A nanobody against a TfoX N-terminal domain

A phenylalanine on a loop, just past a strand of alternating arginines and hydrophobic residues, was the landmark of this site. The target was a TfoX N-terminal domain-containing protein, and the binder was a nanobody. Nothing was tested at the bench: all structures and effects on binding came from computation.

The target sequence was: MPAPLPDYVTHSVELLSPLGAVRILRMFGGFGLYVDDVFMALVANEQLYLKADDTTRGRFEAAGCRPFVYEGGSKTVTMSYWTAPDDALESPALMLPWARLAFEAGLRARAAKTRTKRPPTRGKSSS

The starting nanobody was: DVQLVESGGGLVQPGGSLRLSCAASGDISRIVAMGWYRQAPGKQRELVATIIDGEGPKYADSVKGRFTISRDNAKNTVYLQMNSLRPEDTAVYYCNAQKFGSGNSSYDYWGQGTLVTVSS

Here is the predicted structure of the unmutated complex.
Amino acid sequence: MPAPLPDYVTHSVELLSPLGAVRILRMFGGFGLYVDDVFMALVANEQLYLKADDTTRGRFEAAGCRPFVYEGGSKTVTMSYWTAPDDALESPALMLPWARLAFEAGLRARAAKTRTKRPPTRGKSSS
Amino acid sequence: DVQLVESGGGLVQPGGSLRLSCAASGDISRIVAMGWYRQAPGKQRELVATIIDGEGPKYADSVKGRFTISRDNAKNTVYLQMNSLRPEDTAVYYCNAQKFGSGNSSYDYWGQGTLVTVSS
């Protein structure tokens, strides 16, 4: 019996929609979100988390956002995914600046993987 | 559509190793994740390992450090290297692929499963 998507996933999709076309991947303990084919967010424990990297992490920290914590055997804090500020959850317009940071982090990550996934010769490949 | 063919299951002693393979064929464009689930008798199917386009490999805690998932894009094949096998790893292992279609959601495709038995 198919289950509909939870409301918190649908709401996350709505919040990100001004940025581009949102696609949903089912994954460990939640959902991954692509915008314009860029993996840039996840939903876990009913919370939206946005991709961050060394370039953008300070913005999330300064705004009081919290990093994603894996719920496995040992609790491991990842520095790659962060909540948005609470007011950004109220509207897509307030979310958009944060969603852009996440999208840009996703683009940087994709570009880095393209370089590091080449075979020992200098050709390109994808994993 | 998408066809998934698993191989590599069998009987192995505790501490042993097996390598599972899953070849994808058919309309494989827009496959964004491939991975392995397992189902032991009387238990629910659980995710074991997956490779996600844009993120890379993820593992269940119970197999982390023992299992390695990899993908050969030229062959459209995903592998699960299973080392240090334990009796609790005994299960039918299913290959899964997720493919984007129209709309926001992805679709799941499943192989027929391959049995792994870890027993002395």

Residues are numbered sequentially along each chain, with no antibody numbering scheme. At the start, the binder's framework and CDR2 rested against that phenylalanine, the target's Phe28. CDR2 also reached the target's Met27, Phe39 and Tyr81, while CDR3 ran along its strand from Arg23 to Arg26.

The first variant changed asparagine 104 to isoleucine in CDR3, and it was predicted to outperform the starting design. Both residues made a backbone hydrogen bond with the target's Ile24, but isoleucine also packed against Val13 on a target helix. Covering that nonpolar side chain probably explained the gain, although the binder's Asp61 lost its packing with the target's Gly72. Ile104 was carried forward.

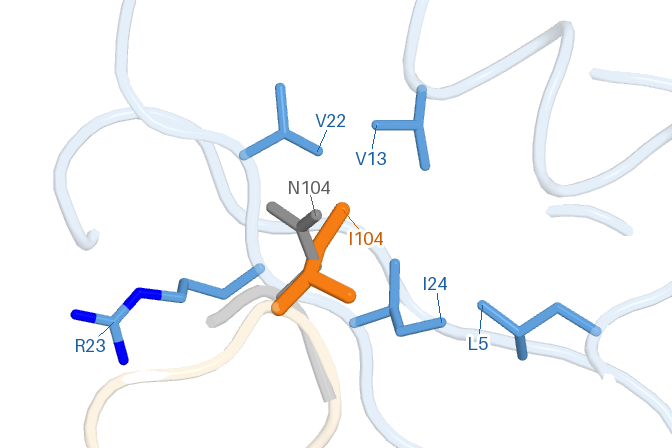
Asparagine 104 to isoleucine, with the old side chain in gray, the new one in orange, and target residues including Val13 and Ile24 in blue. Only one of the repeated predictions is pictured each time, with dashes for its possible hydrogen bonds; the description keeps to bonds found in a majority of the models.

The next variant combined glutamate 55 to aspartate, in CDR2, with isoleucine 104 to asparagine. With this pair included, the binder was expected to underperform the best design so far. The shorter acid kept a hydrogen bond to the target's Tyr81 and contact with Phe39, but lost the packing on Tyr81 and the salt bridge to Lys51. The Val13 contact went too. Since the reversal at 104 undid an earlier gain, aspartate's own share was unclear.

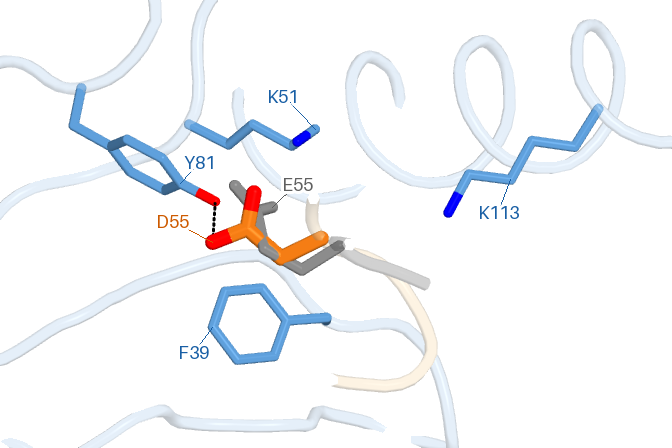
Glutamate 55 to aspartate, with the target's Phe39, Lys51 and Tyr81.

Under lysine 58 to leucine, also in CDR2, the modelled interface became neither stronger nor weaker. Lysine had rested on the target's Phe28, whereas leucine only grazed Met27, Phe28 and Tyr70. The binder's Tyr59 gained a backbone hydrogen bond to Tyr70, perhaps in compensation. The mutation was set aside.

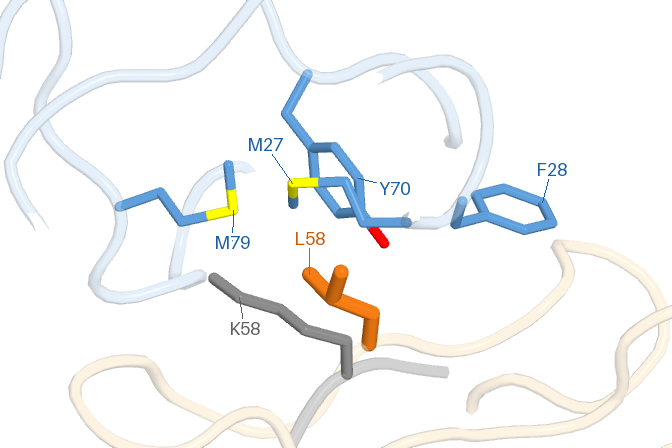
Lysine 58 to leucine, with the target's Met27, Phe28 and Tyr70.

Applied to the best design so far, isoleucine 52 to phenylalanine in CDR2 disfavored predicted binding. Isoleucine had touched the target's Leu25, Met27 and Phe39 together, and the ring lost Leu25. A salt bridge appeared between the binder's Asp108 and the target's Arg26, but a flat ring apparently suited this spot less well than a compact, branched chain.

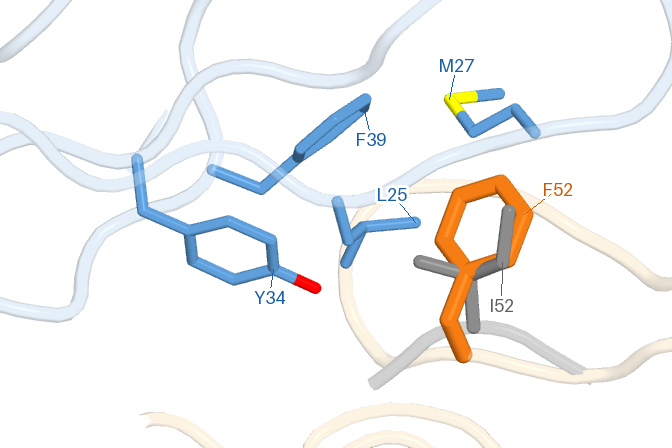
Isoleucine 52 to phenylalanine, with the target's Leu25, Met27 and Phe39.

In silico, affinity declined sharply with isoleucine 104 to glycine. The backbone bond to the target's Ile24 survived, but no side chain remained to meet Val13. Asparagine had lacked that contact too, so glycine's flexibility may have added a cost by loosening the loop.

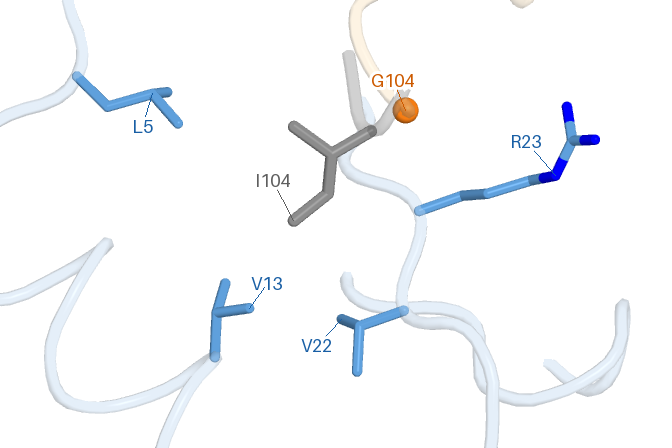
Isoleucine 104 to glycine, with the target's Leu5, Val13 and Val22.

The variant carrying glutamate 55 to leucine was predicted to beat the best design so far. Leucine gave up the salt bridge to the target's Lys51 and the hydrogen bond to Tyr81, but packed against Met27 and Met79 as well as Phe39 and Tyr81. Stripping water from a charge is costly, and these methionines and aromatics seemed to prefer a hydrophobic neighbor. Leu55 was kept.

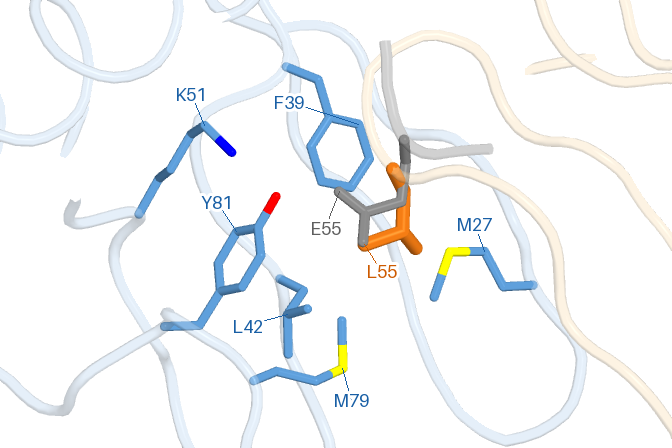
Glutamate 55 to leucine, with the target's Met27, Phe39, Lys51, Met79 and Tyr81.

With lysine 58 to leucine and the CDR3 mutation serine 105 to arginine both included, the nanobody was expected to outbind the best design so far. Serine had only skimmed the target, while the long arginine lay against its Leu5 and hydrogen-bonded to the backbone of Ala3. Leu58 merely brushed Met27. Elsewhere, the binder's Tyr37 and Gln98 made new contacts with the target's Arg26, and Asp61 packed on Gly72 again. The earlier neutral result for Leu58 pointed toward the arginine, though that was never tried alone. Both mutations were carried forward.

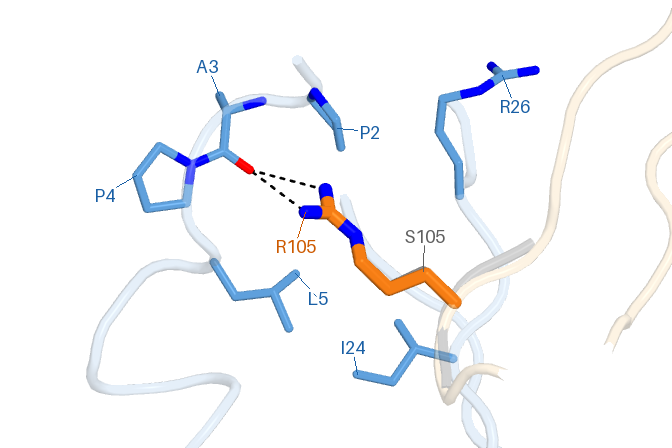
Serine 105 to arginine, with the target's Ala3, Pro4 and Leu5.

Under alanine 33 to serine, in CDR1, the computed interface stayed about as strong. Alanine had packed against the target's Leu25 and serine scarcely reached it, so a small polar group seemed tolerable without offering anything. Alanine stayed.

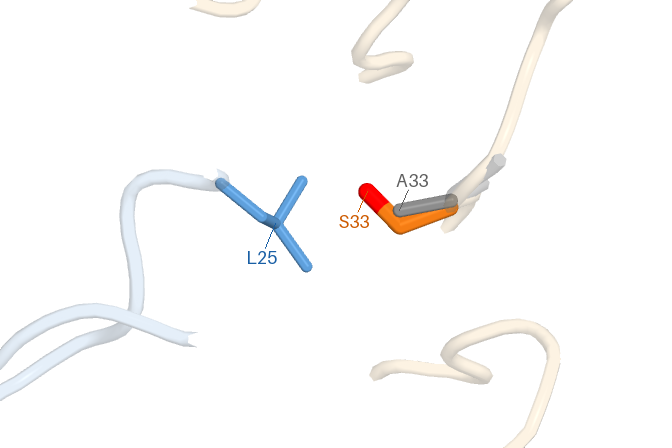
Alanine 33 to serine, with the target's Leu25.

Applied to the best design so far, leucine 58 to isoleucine was neutral for predicted binding. A glancing touch on the target's Met27 gave way to no lasting contact, suggesting that this side chain contributed little. Leucine was retained.

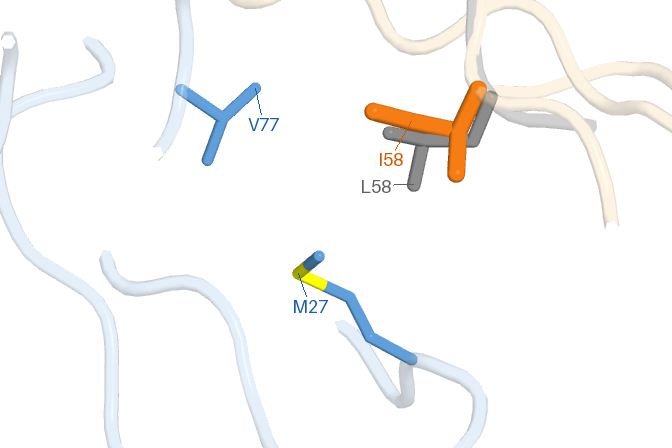
Leucine 58 to isoleucine, with the target's Met27 and Val77.

For serine 106 to tyrosine, in CDR3, computed affinity fell below that of the best design so far. The ring lay against the target's Ile24, Leu25 and Arg26, but serine's backbone hydrogen bond with Ile24 disappeared. The binder's Phe100 and Ile104 also lost their packing on Ile24, and Arg105 on Leu5. The added bulk probably pushed the loop out of its fit.

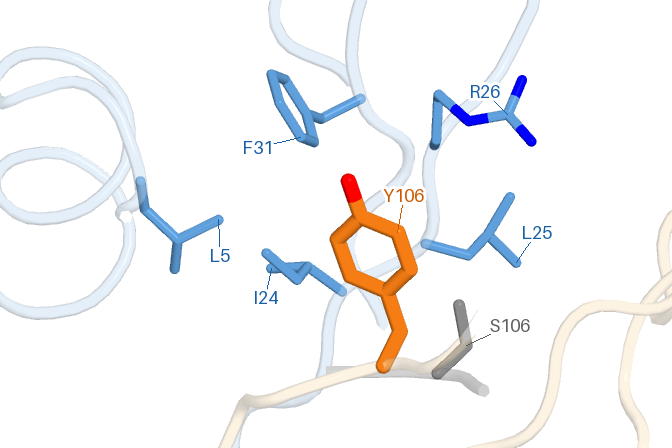
Serine 106 to tyrosine, with the target's Ile24, Leu25 and Arg26.

The variant with aspartate 108 to phenylalanine, also in CDR3, was predicted to trail the best design so far. A salt bridge with the target's Arg26 became simple packing. The binder's Tyr37 lost its hydrogen bond to that arginine, and Ile104 its packing on the target's Ile24. Arg26 appeared better served by polar partners.

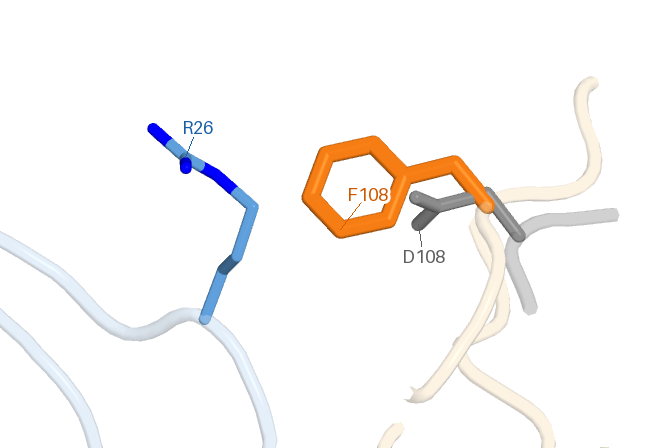
Aspartate 108 to phenylalanine, with the target's Arg26.

With isoleucine 104 to leucine, the binder was expected to track the best design so far closely. Leucine preserved the backbone bond and the packing on the target's Val13 and Ile24, and added contact with Arg23. Hydrophobic bulk seemed to matter more than exact branching. Isoleucine remained.

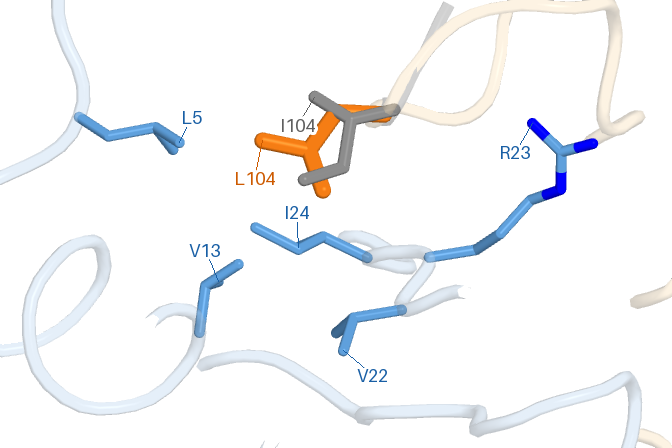
Isoleucine 104 to leucine, with the target's Val13, Arg23 and Ile24.

Under leucine 55 to tryptophan together with asparagine 96 to glutamine, in CDR3, the modelled interface became weaker. Tryptophan reached the target's Leu42 and Val77 but lost Met79, and glutamine gave up asparagine's faint contact with Arg26. The binder's Val32 gained packing on Leu25, while its Tyr37, Ile52 and Asp61 lost contacts with Arg26, Phe39 and Gly72 respectively. The large ring may have shifted the binder, but neither mutation was isolated.

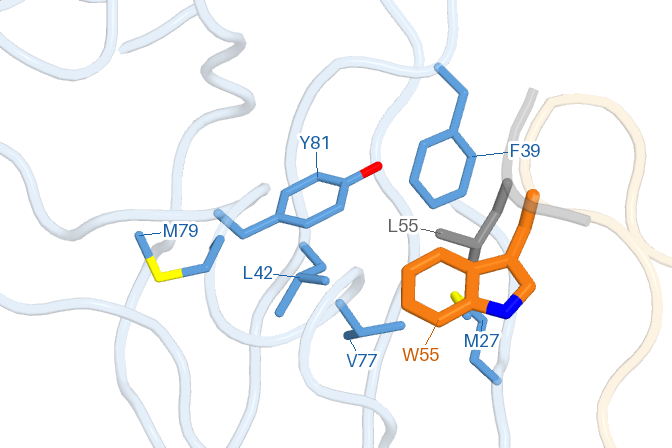
Leucine 55 to tryptophan, with the target's Phe39, Leu42, Val77 and Met79.

Applied together, alanine 33 to phenylalanine and the CDR3 mutation phenylalanine 100 to leucine strongly disfavored predicted binding. Ala33 had sat against the target's Leu25, and Phe100 had spanned Arg23, Ile24, Leu25 and Tyr34. The variant could not be placed reliably on the target, so there were no new contacts to read. Crowding at 33, loss of the ring at 100, or both could have been responsible.

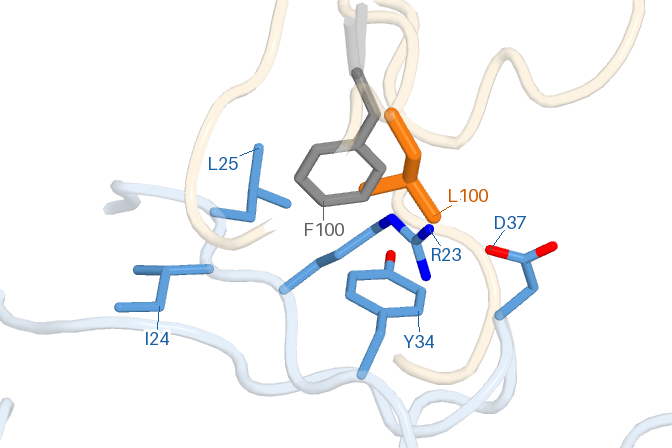
Phenylalanine 100 to leucine, with the target's Arg23, Ile24, Leu25 and Tyr34.

In silico, isoleucine 52 to tyrosine lowered affinity relative to the best design so far. Tyrosine kept the target's Leu25 and Met27 and hydrogen-bonded to the backbone of Phe28, and the binder's Val32 gained contact with Leu25. But contact with the target's Phe39 was lost. Like phenylalanine, this ring failed to touch all three of isoleucine's partners, a plausible reason for both declines.

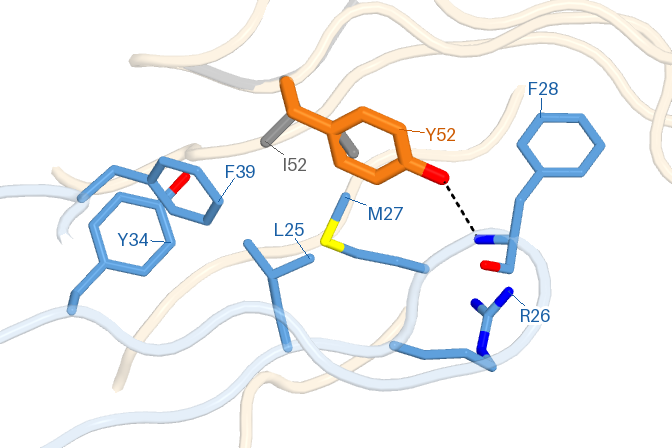
Isoleucine 52 to tyrosine, with the target's Leu25, Met27, Phe28 and Phe39.

The best design overall carried glutamate 55 to leucine, lysine 58 to leucine, asparagine 104 to isoleucine and serine 105 to arginine. It was predicted to bind far better than the starting nanobody, with a confidently modelled interface.

Its sequence was: DVQLVESGGGLVQPGGSLRLSCAASGDISRIVAMGWYRQAPGKQRELVATIIDGLGPLYADSVKGRFTISRDNAKNTVYLQMNSLRPEDTAVYYCNAQKFGSGIRSYDYWGQGTLVTVSS

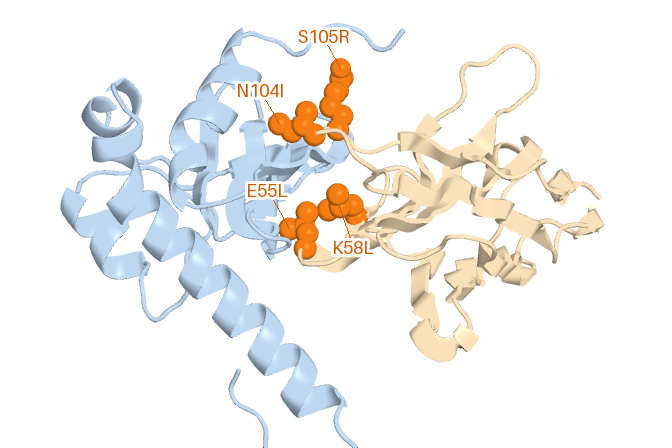
The final complex, with the target in pale blue, the binder in pale orange, and side chains that differ from the start as orange spheres.

For this target, the predictions favored aliphatic side chains at three binder positions: isoleucine at 52 against the target's Leu25, Met27 and Phe39, leucine at 55 among its methionines and aromatics, and isoleucine or leucine at 104 against Val13. They favored Ser106 pairing with the target's strand, Asp108 facing Arg26 and, less certainly, Arg105 reaching toward the target's N-terminus. Position 58 was permissive, and keeping a small residue at 33 with phenylalanine at 100 looked the safer course. They argued against glycine at 104 and against aromatic rings at 52, 106 and 108, where each new ring cost contacts already in place.